# Mutating a nanobody against an ABC transporter Uup C-terminal domain-containing protein

Our target was an ABC transporter Uup C-terminal domain-containing protein: MHQNIDNEIRNTEQELMHLGSCTTKGLTDEEIAQQDERFFLAIEKLKWLKGRRDVRMNKTFNHEIVNNL

The starting nanobody, numbered sequentially like the target, was: QVQLQESGGGLVQAGGSLRLSCTTSGLTSSIQVLSWFRQAPGEEREFVGAIRINGGFADYADSVKGRFTISRDNAKNTFYLQMNSLKTEDTAVYYCAALDIELLISDEDDYYWGQGTQVTVSS

This is the structural model for those sequences.
């Protein structure tokens, strides 16, 4: 499967914005709990993806060059 | 201005209980998670638990599940961390922190931090 971390980041950001705008009005306690779980999972996924993006961009190599100056 | 202030720390014997408070002001609509972290001397800051401000789901680190509980008093703009069955390894400075999802999306520093409160668990 072709993976594009940037596309996954955008999709996860859209999910997080959607969940952040959702109201609990008219929802059962179970539905609220399911929304809350999706919300936290989206945050964790987004942070993990951004961490992978930053490593991919050779931050460690560039940091070593700066540190040797 | 977003402000967070922890209180309730102190010295407690192992097996005891303690309740921390995080008093909040100035929370914006994009601040949607209240979290607790802790940091022992010489260690990295560790996630303890979090609650969604507008929902009610609390998530916990495995090391504290079943012993710690996050709750909220809406009338007082205050979140609590109830810590039961305390162990010496729970000794740390405890921080509340508020996650702003607009900052997270913009790749900025996403948390507002309190000053911390010391918890010391003696054997």
């Amino acid at each position: 499967m072709h993976q594009n971390i940037d596309n996954e980041i955008r999709n996860t950001e859209q999910e997080l914005m959607h969940l952040g705008s959702c109201t609990t009005k008219g929802l059962t306690d179970e539905e609220i709990a399911q929304q809350d779980e999706r919300f936290f999972l989206a945050i964790e996924k987004l942070k993990w993806l951004k961490g992978r993006r930053d490593v991919r961009m050779n931050k460690t190599f560039n940091h070593e060059i700066v540190n040797n100056l | 201005q977003v402000q967070l202030q922890e209180s309730g720390g102190g010295l407690v014997q192992a097996g005891g209980s303690l309740r921390l408070s995080c008093t909040t002001s100035g929370l914006t609509s994009s601040i949607q998670v209240l979290s607790w972290f802790r940091q022992a001397p010489g260690e990295e800051r560790e996630f303890v638990g979090a609650i969604r401000i507008n929902g009610g789901f609390a998530d916990y680190a495995d090391s504290v599940k079943g012993r710690f509980t996050i709750s909220r008093d809406n009338a007082k703009n205050t979140f609590y961390l109830q810590m039961n069955s305390l162990k010496t390894e729970d000794t740390a400075v405890y921080y509340c922190a508020a996650l702003d999802i607009e900052l997270l999306i913009s790749d900025e520093d996403d948390y507002y931090w309190g000053q911390g409160t010391q918890v010391t668990v003696s054997s």

Nothing here was measured in a lab; the structures and the outcomes alike were computed predictions.

## V33->E and L104->D

We begin with two mutations in the binder. V33, in CDR1, rested on the target's F39 and F40. L104, in CDR3, lay against the target's I43, L46 and K47, with a backbone hydrogen bond to K50.

The predicted outcome for target engagement was a large loss, and no reliable binding pose emerged. Burying carboxylates against greasy side chains was probably costly, though this design could not separate the two mutations.

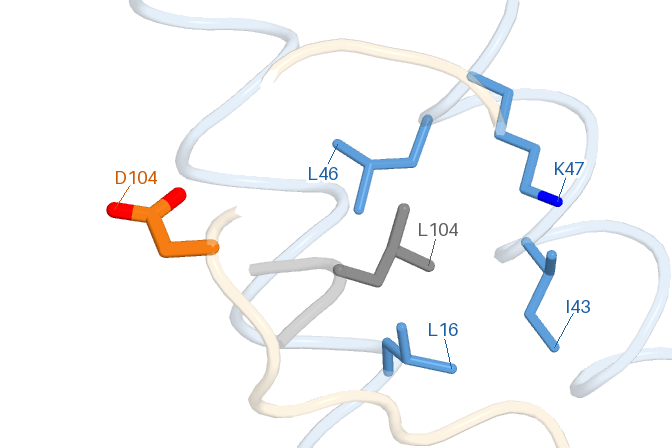
L104->D overlaid on the earlier pose near L16, I43, L46 and K47, with the old side chain gray, the new one orange and target residues blue. These views use one predicted model apiece and draw its polar contacts as dashes; the text follows the consensus of the predictions, so the two can differ.

## Q32->H

The binder's Q32, in CDR1, touched the target's G20 and F39 and hydrogen-bonded to the G20 backbone.

With histidine there, the binder was predicted to grip more loosely than the starting design. H32 kept both neighbors but lost the hydrogen bond, perhaps because a rigid ring could not aim its donor as glutamine's flexible amide had.

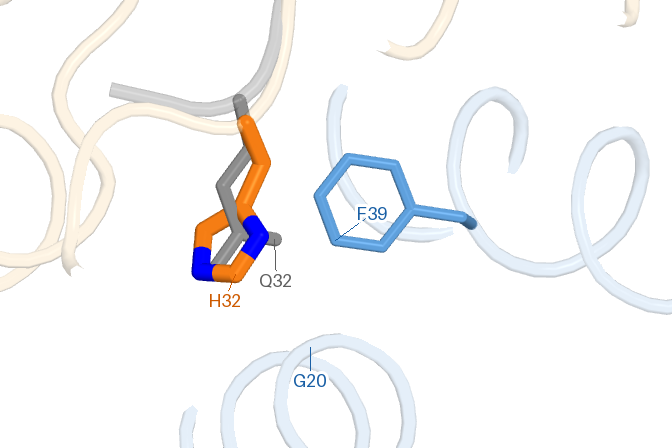
Q32->H beside the target's G20 and F39.

## L104->E

Back in CDR3, this mutation changed only L104, the leucine lying on the target's I43, L46 and K47.

Predicted affinity was severely compromised, and the model found no convincing pose. Even with target lysines nearby, the position apparently needed a hydrophobic side chain more than a complementary charge.

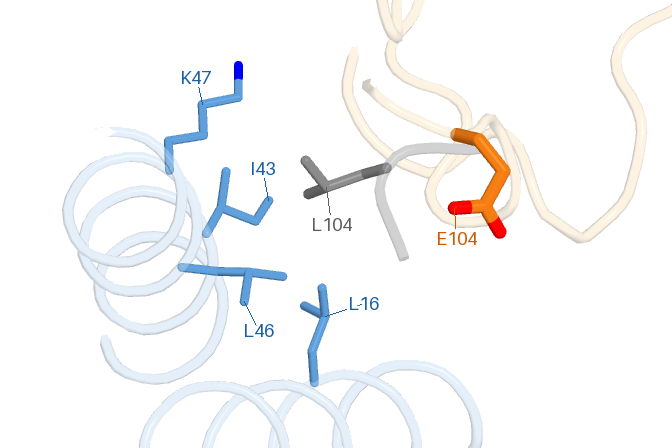
L104->E overlaid on the earlier pose, with the target's L16, I43, L46 and K47.

## D107->F

The binder's D107, in CDR3, sat against the target's K50 and formed salt bridges with K50 and R53.

The computed result for engagement was a loss. F107 found no lasting contact, and the binder's E108 came near the target's similarly charged D54. An aromatic ring evidently could not replace an acid paired with two positive charges.

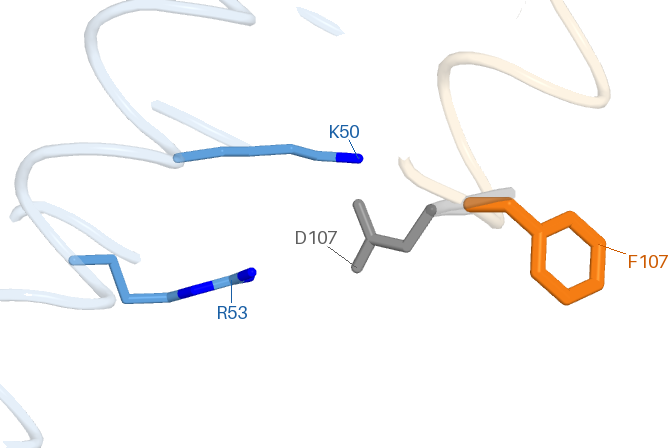
D107->F with the target's K50 and R53.

## I105->D

I105, in the binder's CDR3, touched the target's E13, L16 and M17, while its backbone hydrogen-bonded to K50.

Once it became aspartate, the modelled grip was looser than that of the best design so far. The pose shifted, leaving D105 near the target's negative D54. The binder's N54 gained a bond to the target's G20 backbone, but Q32 lost its own, and D107 lost K50. A charge probably suited this largely nonpolar spot poorly.

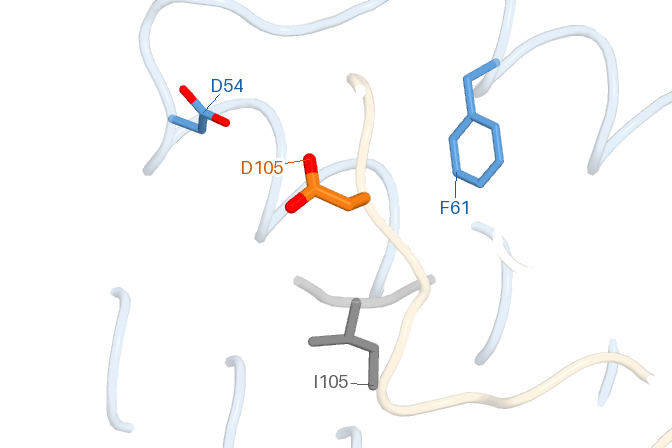
I105->D near the target's D54 and F61, with the old binder overlaid on the new pose.

## I105->V

Now consider the same isoleucine, against the target's E13, L16 and M17, shortened by one carbon.

Predicted affinity improved, and this became the best design so far. V105 left L16 but kept E13, M17 and the backbone bond to K50. The binder's I101 gained the target's M17 and F39, although the binder's D59 approached the target's like-charged E44. A smaller hydrophobic side chain may have let the loop settle more snugly.

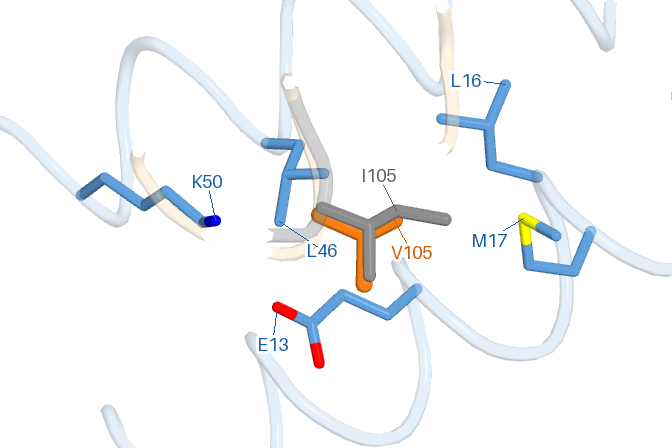
I105->V among the target's E13, L16, M17, L46 and K50.

## Q32->Y and D107->G

With V105 carried forward, two polar binder residues changed. Q32 had hydrogen-bonded to the target's G20 backbone, and D107 had paired with K50 and R53.

Predicted engagement suffered a large loss, with no dependable pose. Glycine could form no salt bridges, and tyrosine may have been too bulky beside G20, but their separate contributions were unknown.

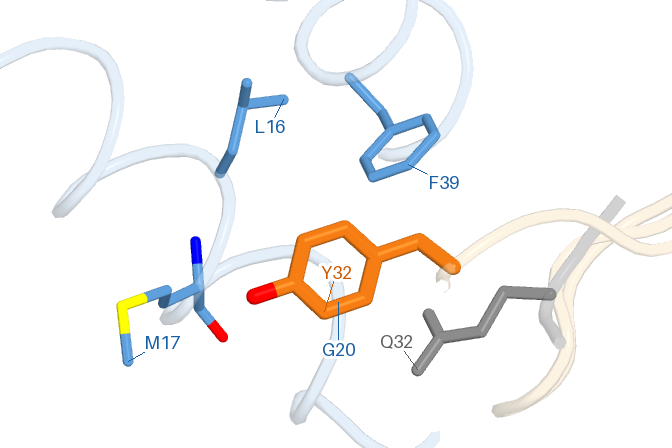
Q32->Y near the target's L16, M17, G20 and F39.

## I101->Y

The binder's I101, in CDR3, now nestled against the target's L16, M17 and F39.

With tyrosine in its place, the binder was expected to hold far more loosely than the best design so far. The model could not place it with confidence. One possibility was that tyrosine's hydroxyl found no partner in this hydrophobic patch.

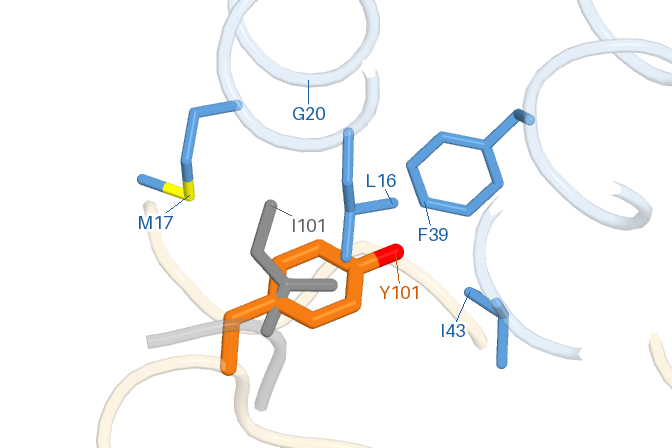
I101->Y overlaid on the earlier pose, with the target's L16, M17, G20, F39 and I43.

## Q32->E and R52->K

This design again changed Q32, the binder's link to the target's G20 backbone, along with R52 in CDR2. That arginine lay against the target's D36, F39 and F40, salt-bridged to D36 and hydrogen-bonded to the L19 backbone.

Together, the mutations compromised predicted affinity. E32 touched only F39, while K52 kept its packing and salt bridge but lost L19. Both hydrogen bonds to the target's backbone had gone, and either could have mattered.

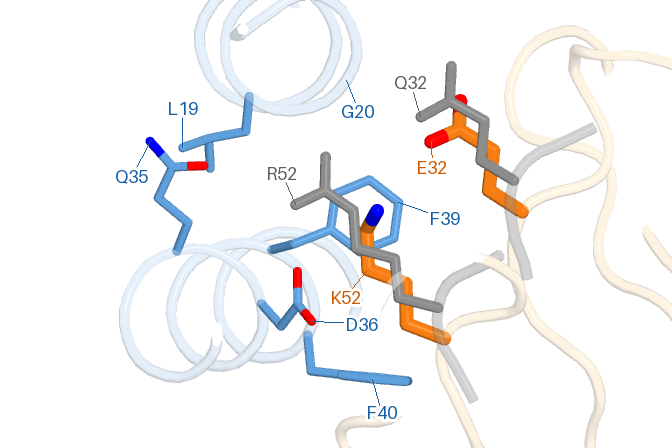
R52->K and Q32->E with the target's L19, G20, Q35, D36, F39 and F40.

## L104->T

Here the binder's L104, on the target's I43, L46 and K47, became a small, uncharged polar residue.

The effect on modelled engagement was a large loss. T104 touched only K50, and the binder shifted: its Q32 bonded to the target's L16 instead of G20, and its A50 left the target's F40. Since threonine and glutamate both fared badly, leucine's hydrophobic bulk probably anchored the loop.

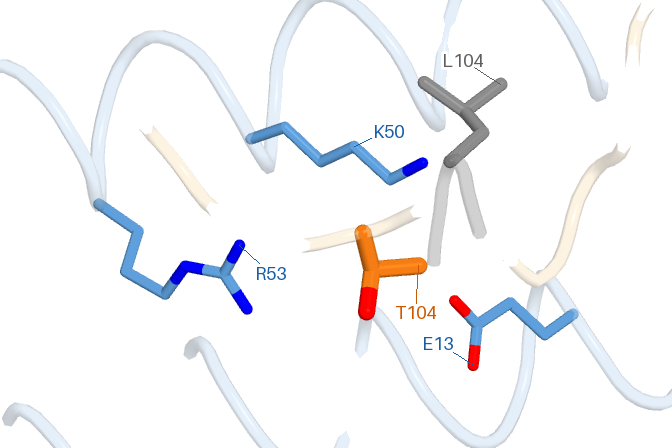
L104->T near the target's E13, K50 and R53, with the old binder overlaid on the new pose.

## G56->R

G56, in the binder's CDR2, offered only a backbone hydrogen bond to the target's D36.

Given an arginine, the binder was predicted to grip more tightly, making this the best design so far. R56 kept the backbone bond and reached the target's D29, adding packing and a salt bridge. A long side chain likely helped by using surface that glycine had left uncovered.

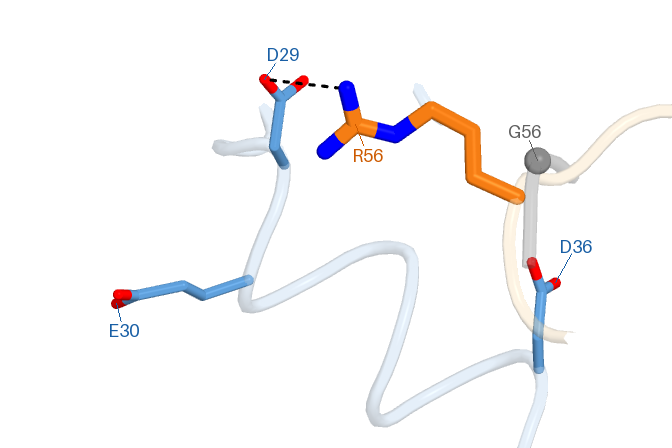
G56->R with the target's D29, E30 and D36.

## S106->H

The binder now carried V105 and R56. Between V105 and D107 sat S106, which only grazed the target's K50.

Introducing histidine sharply compromised computed affinity. H106 made no stable contact, and the neighboring D107 stopped packing against K50. These small changes did not explain so large a drop, though the loop's shape may have depended on a small residue.

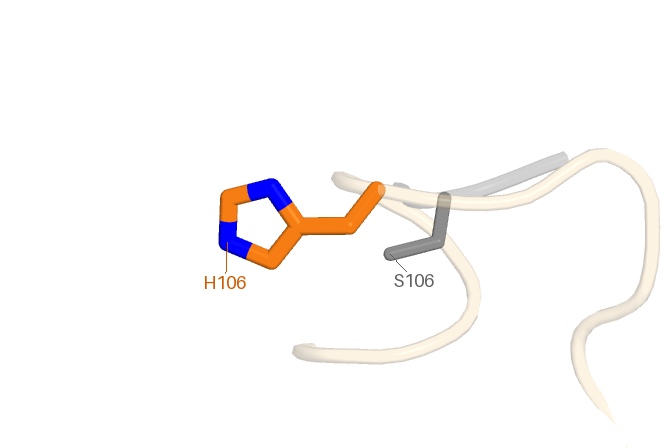
S106->H, with no target residue close enough to be drawn.

## L99->M and I101->F

Two hydrophobic residues in the binder's CDR3 changed together. L99 had touched the target's I43, and I101 had touched L16, M17 and F39.

For predicted engagement, the outcome was a large loss, and no trustworthy pose was found. Both replacements were still hydrophobic, so shape may have been the problem, but neither could be blamed individually.

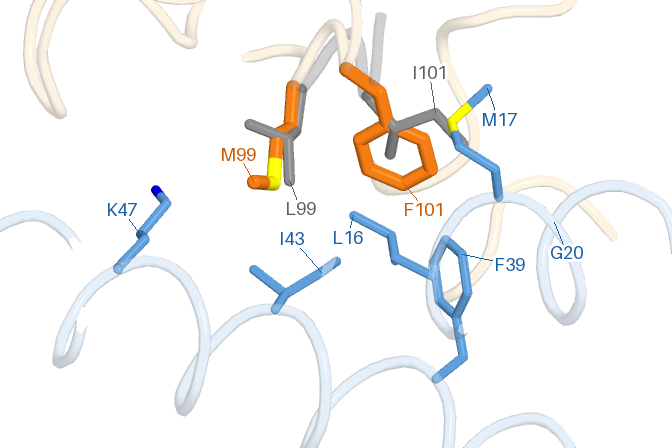
I101->F and L99->M overlaid on the earlier pose, with the target's L16, M17, G20, F39, I43 and K47.

## Q32->N

This mutation kept the amide of the binder's Q32 but shortened its reach. Glutamine had touched the target's G20 and F39 and bonded to the G20 backbone.

The predicted grip became far looser than that of the best design so far. N32 touched only F39, and the binder's F57 lost its packing on the target's D36, E37 and F40, touching A33 instead. Asparagine was probably too short for the hydrogen bond, which histidine and glutamate had also missed.

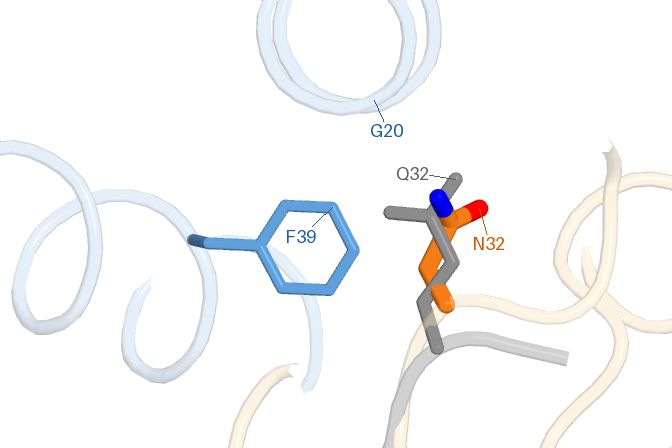
Q32->N beside the target's G20 and F39.

## I101->F and Y111->E

Both mutations lay in the binder's CDR3. I101 had rested on the target's L16, M17 and F39, and Y111 had hydrogen-bonded to K47.

The pair improved predicted affinity, giving a new best design so far. F101 kept isoleucine's contacts and added G20, while E111 formed a salt bridge with K47. The binder's R56, E102 and V105 also gained the target's A33, M17 and L16, respectively. Fuller packing and charge pairing were both plausible causes, and neither mutation was tested alone. Phenylalanine could evidently fit here, so its earlier loss probably involved L99->M or the absence of E111.

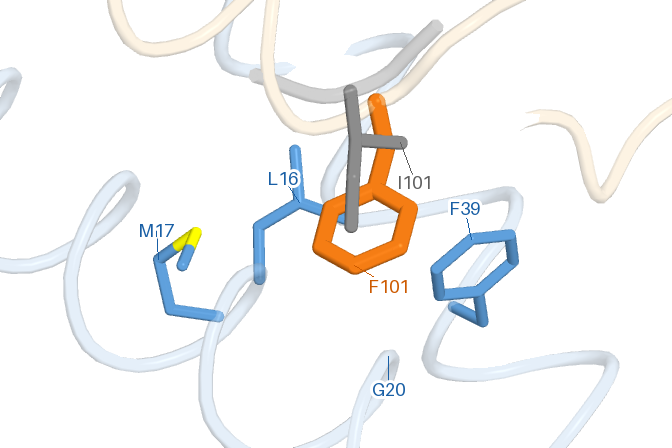
I101->F among the target's L16, M17, G20 and F39.

## F57->A

With F101 and E111 retained, we come to the binder's F57 in CDR2. It covered the target's D36, E37 and F40, and its backbone bonded to D36.

The computed consequence for engagement was a large loss. A57 held on to D36 alone. Farther away, the binder's L104 lost the target's I43, and V105 lost its bond to K50, suggesting that the ring had steadied the whole interface.

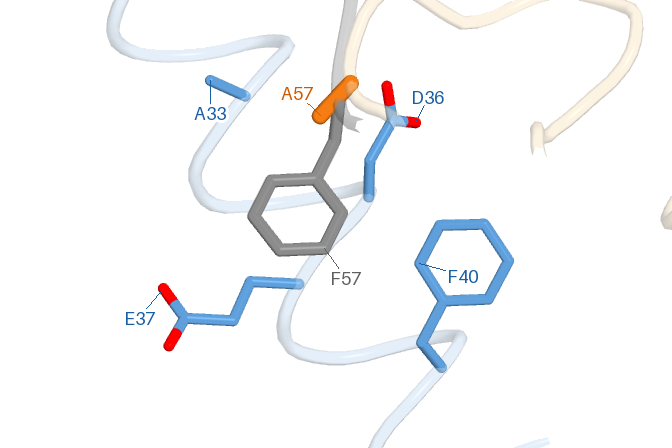
F57->A with the target's A33, D36, E37 and F40.

## R56->K

The binder's R56 by now stretched across the target's D29, I32 and A33, with a salt bridge to D29 and a backbone bond to D36.

With lysine, the binder was expected to grip about as tightly as the best design so far, which kept its arginine. K56 preserved the packing and backbone bond without the salt bridge. The benefit here therefore seemed to depend more on a long side chain than on that particular ion pair.

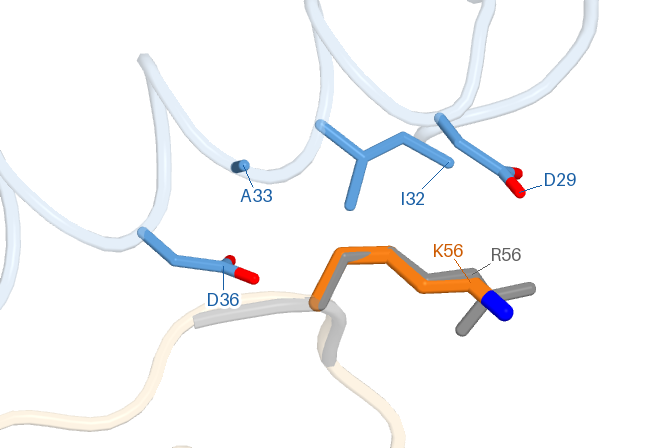
R56->K with the target's D29, I32, A33 and D36.

## R52->K

The same substitution was made at the binder's R52, this time alone. Arginine had lain against the target's D36, F39 and F40, salt-bridging to D36 and bonding to the L19 backbone.

Predicted affinity was heavily compromised. K52 kept the packing and salt bridge but again lost L19, and the binder's R56 lost its contacts with D29 and A33 and its bond to D36. Charge alone seemed insufficient: arginine's branched guanidinium could engage two partners where lysine managed one.

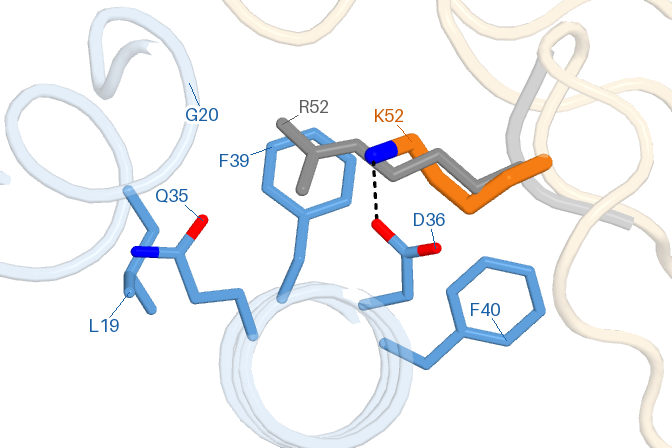
R52->K with the target's L19, G20, Q35, D36, F39 and F40.

## What this target favored

The best design overall carried G56->R, I101->F, I105->V and Y111->E. It had a confidently modelled interface and was predicted to bind far better than the starting nanobody.

Its sequence was: QVQLQESGGGLVQAGGSLRLSCTTSGLTSSIQVLSWFRQAPGEEREFVGAIRINGRFADYADSVKGRFTISRDNAKNTFYLQMNSLKTEDTAVYYCAALDFELLVSDEDDEYWGQGTQVTVSS

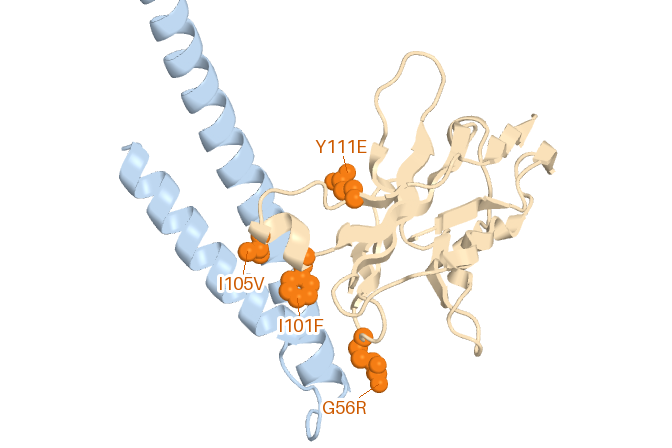
The final complex, with the target pale blue, the binder pale orange and the side chains that differ from the start as orange spheres.

On this helical target, the predictions favored a hydrophobic center. The binder's L104 covered the target's I43 and L46, F57 and V33 covered F40, and a compact V105 met L16 and M17 alongside F101.

They also favored precise hydrogen bonds to the target's backbone, from glutamine at binder position 32 to G20 and from arginine at 52 to L19. At the edges, they favored a long arginine or lysine at 56, near the target's D29, and acids facing its basic residues: D107 against K50 and R53, with D110 and E111 against K47.

The changes to avoid, by these predictions, were polar or charged residues at binder position 104, an acid at 105, tyrosine at 101, histidine at 106, and removal of the ring at 57 or the acid at 107. At 32 and 52, even close chemical relatives were disfavored.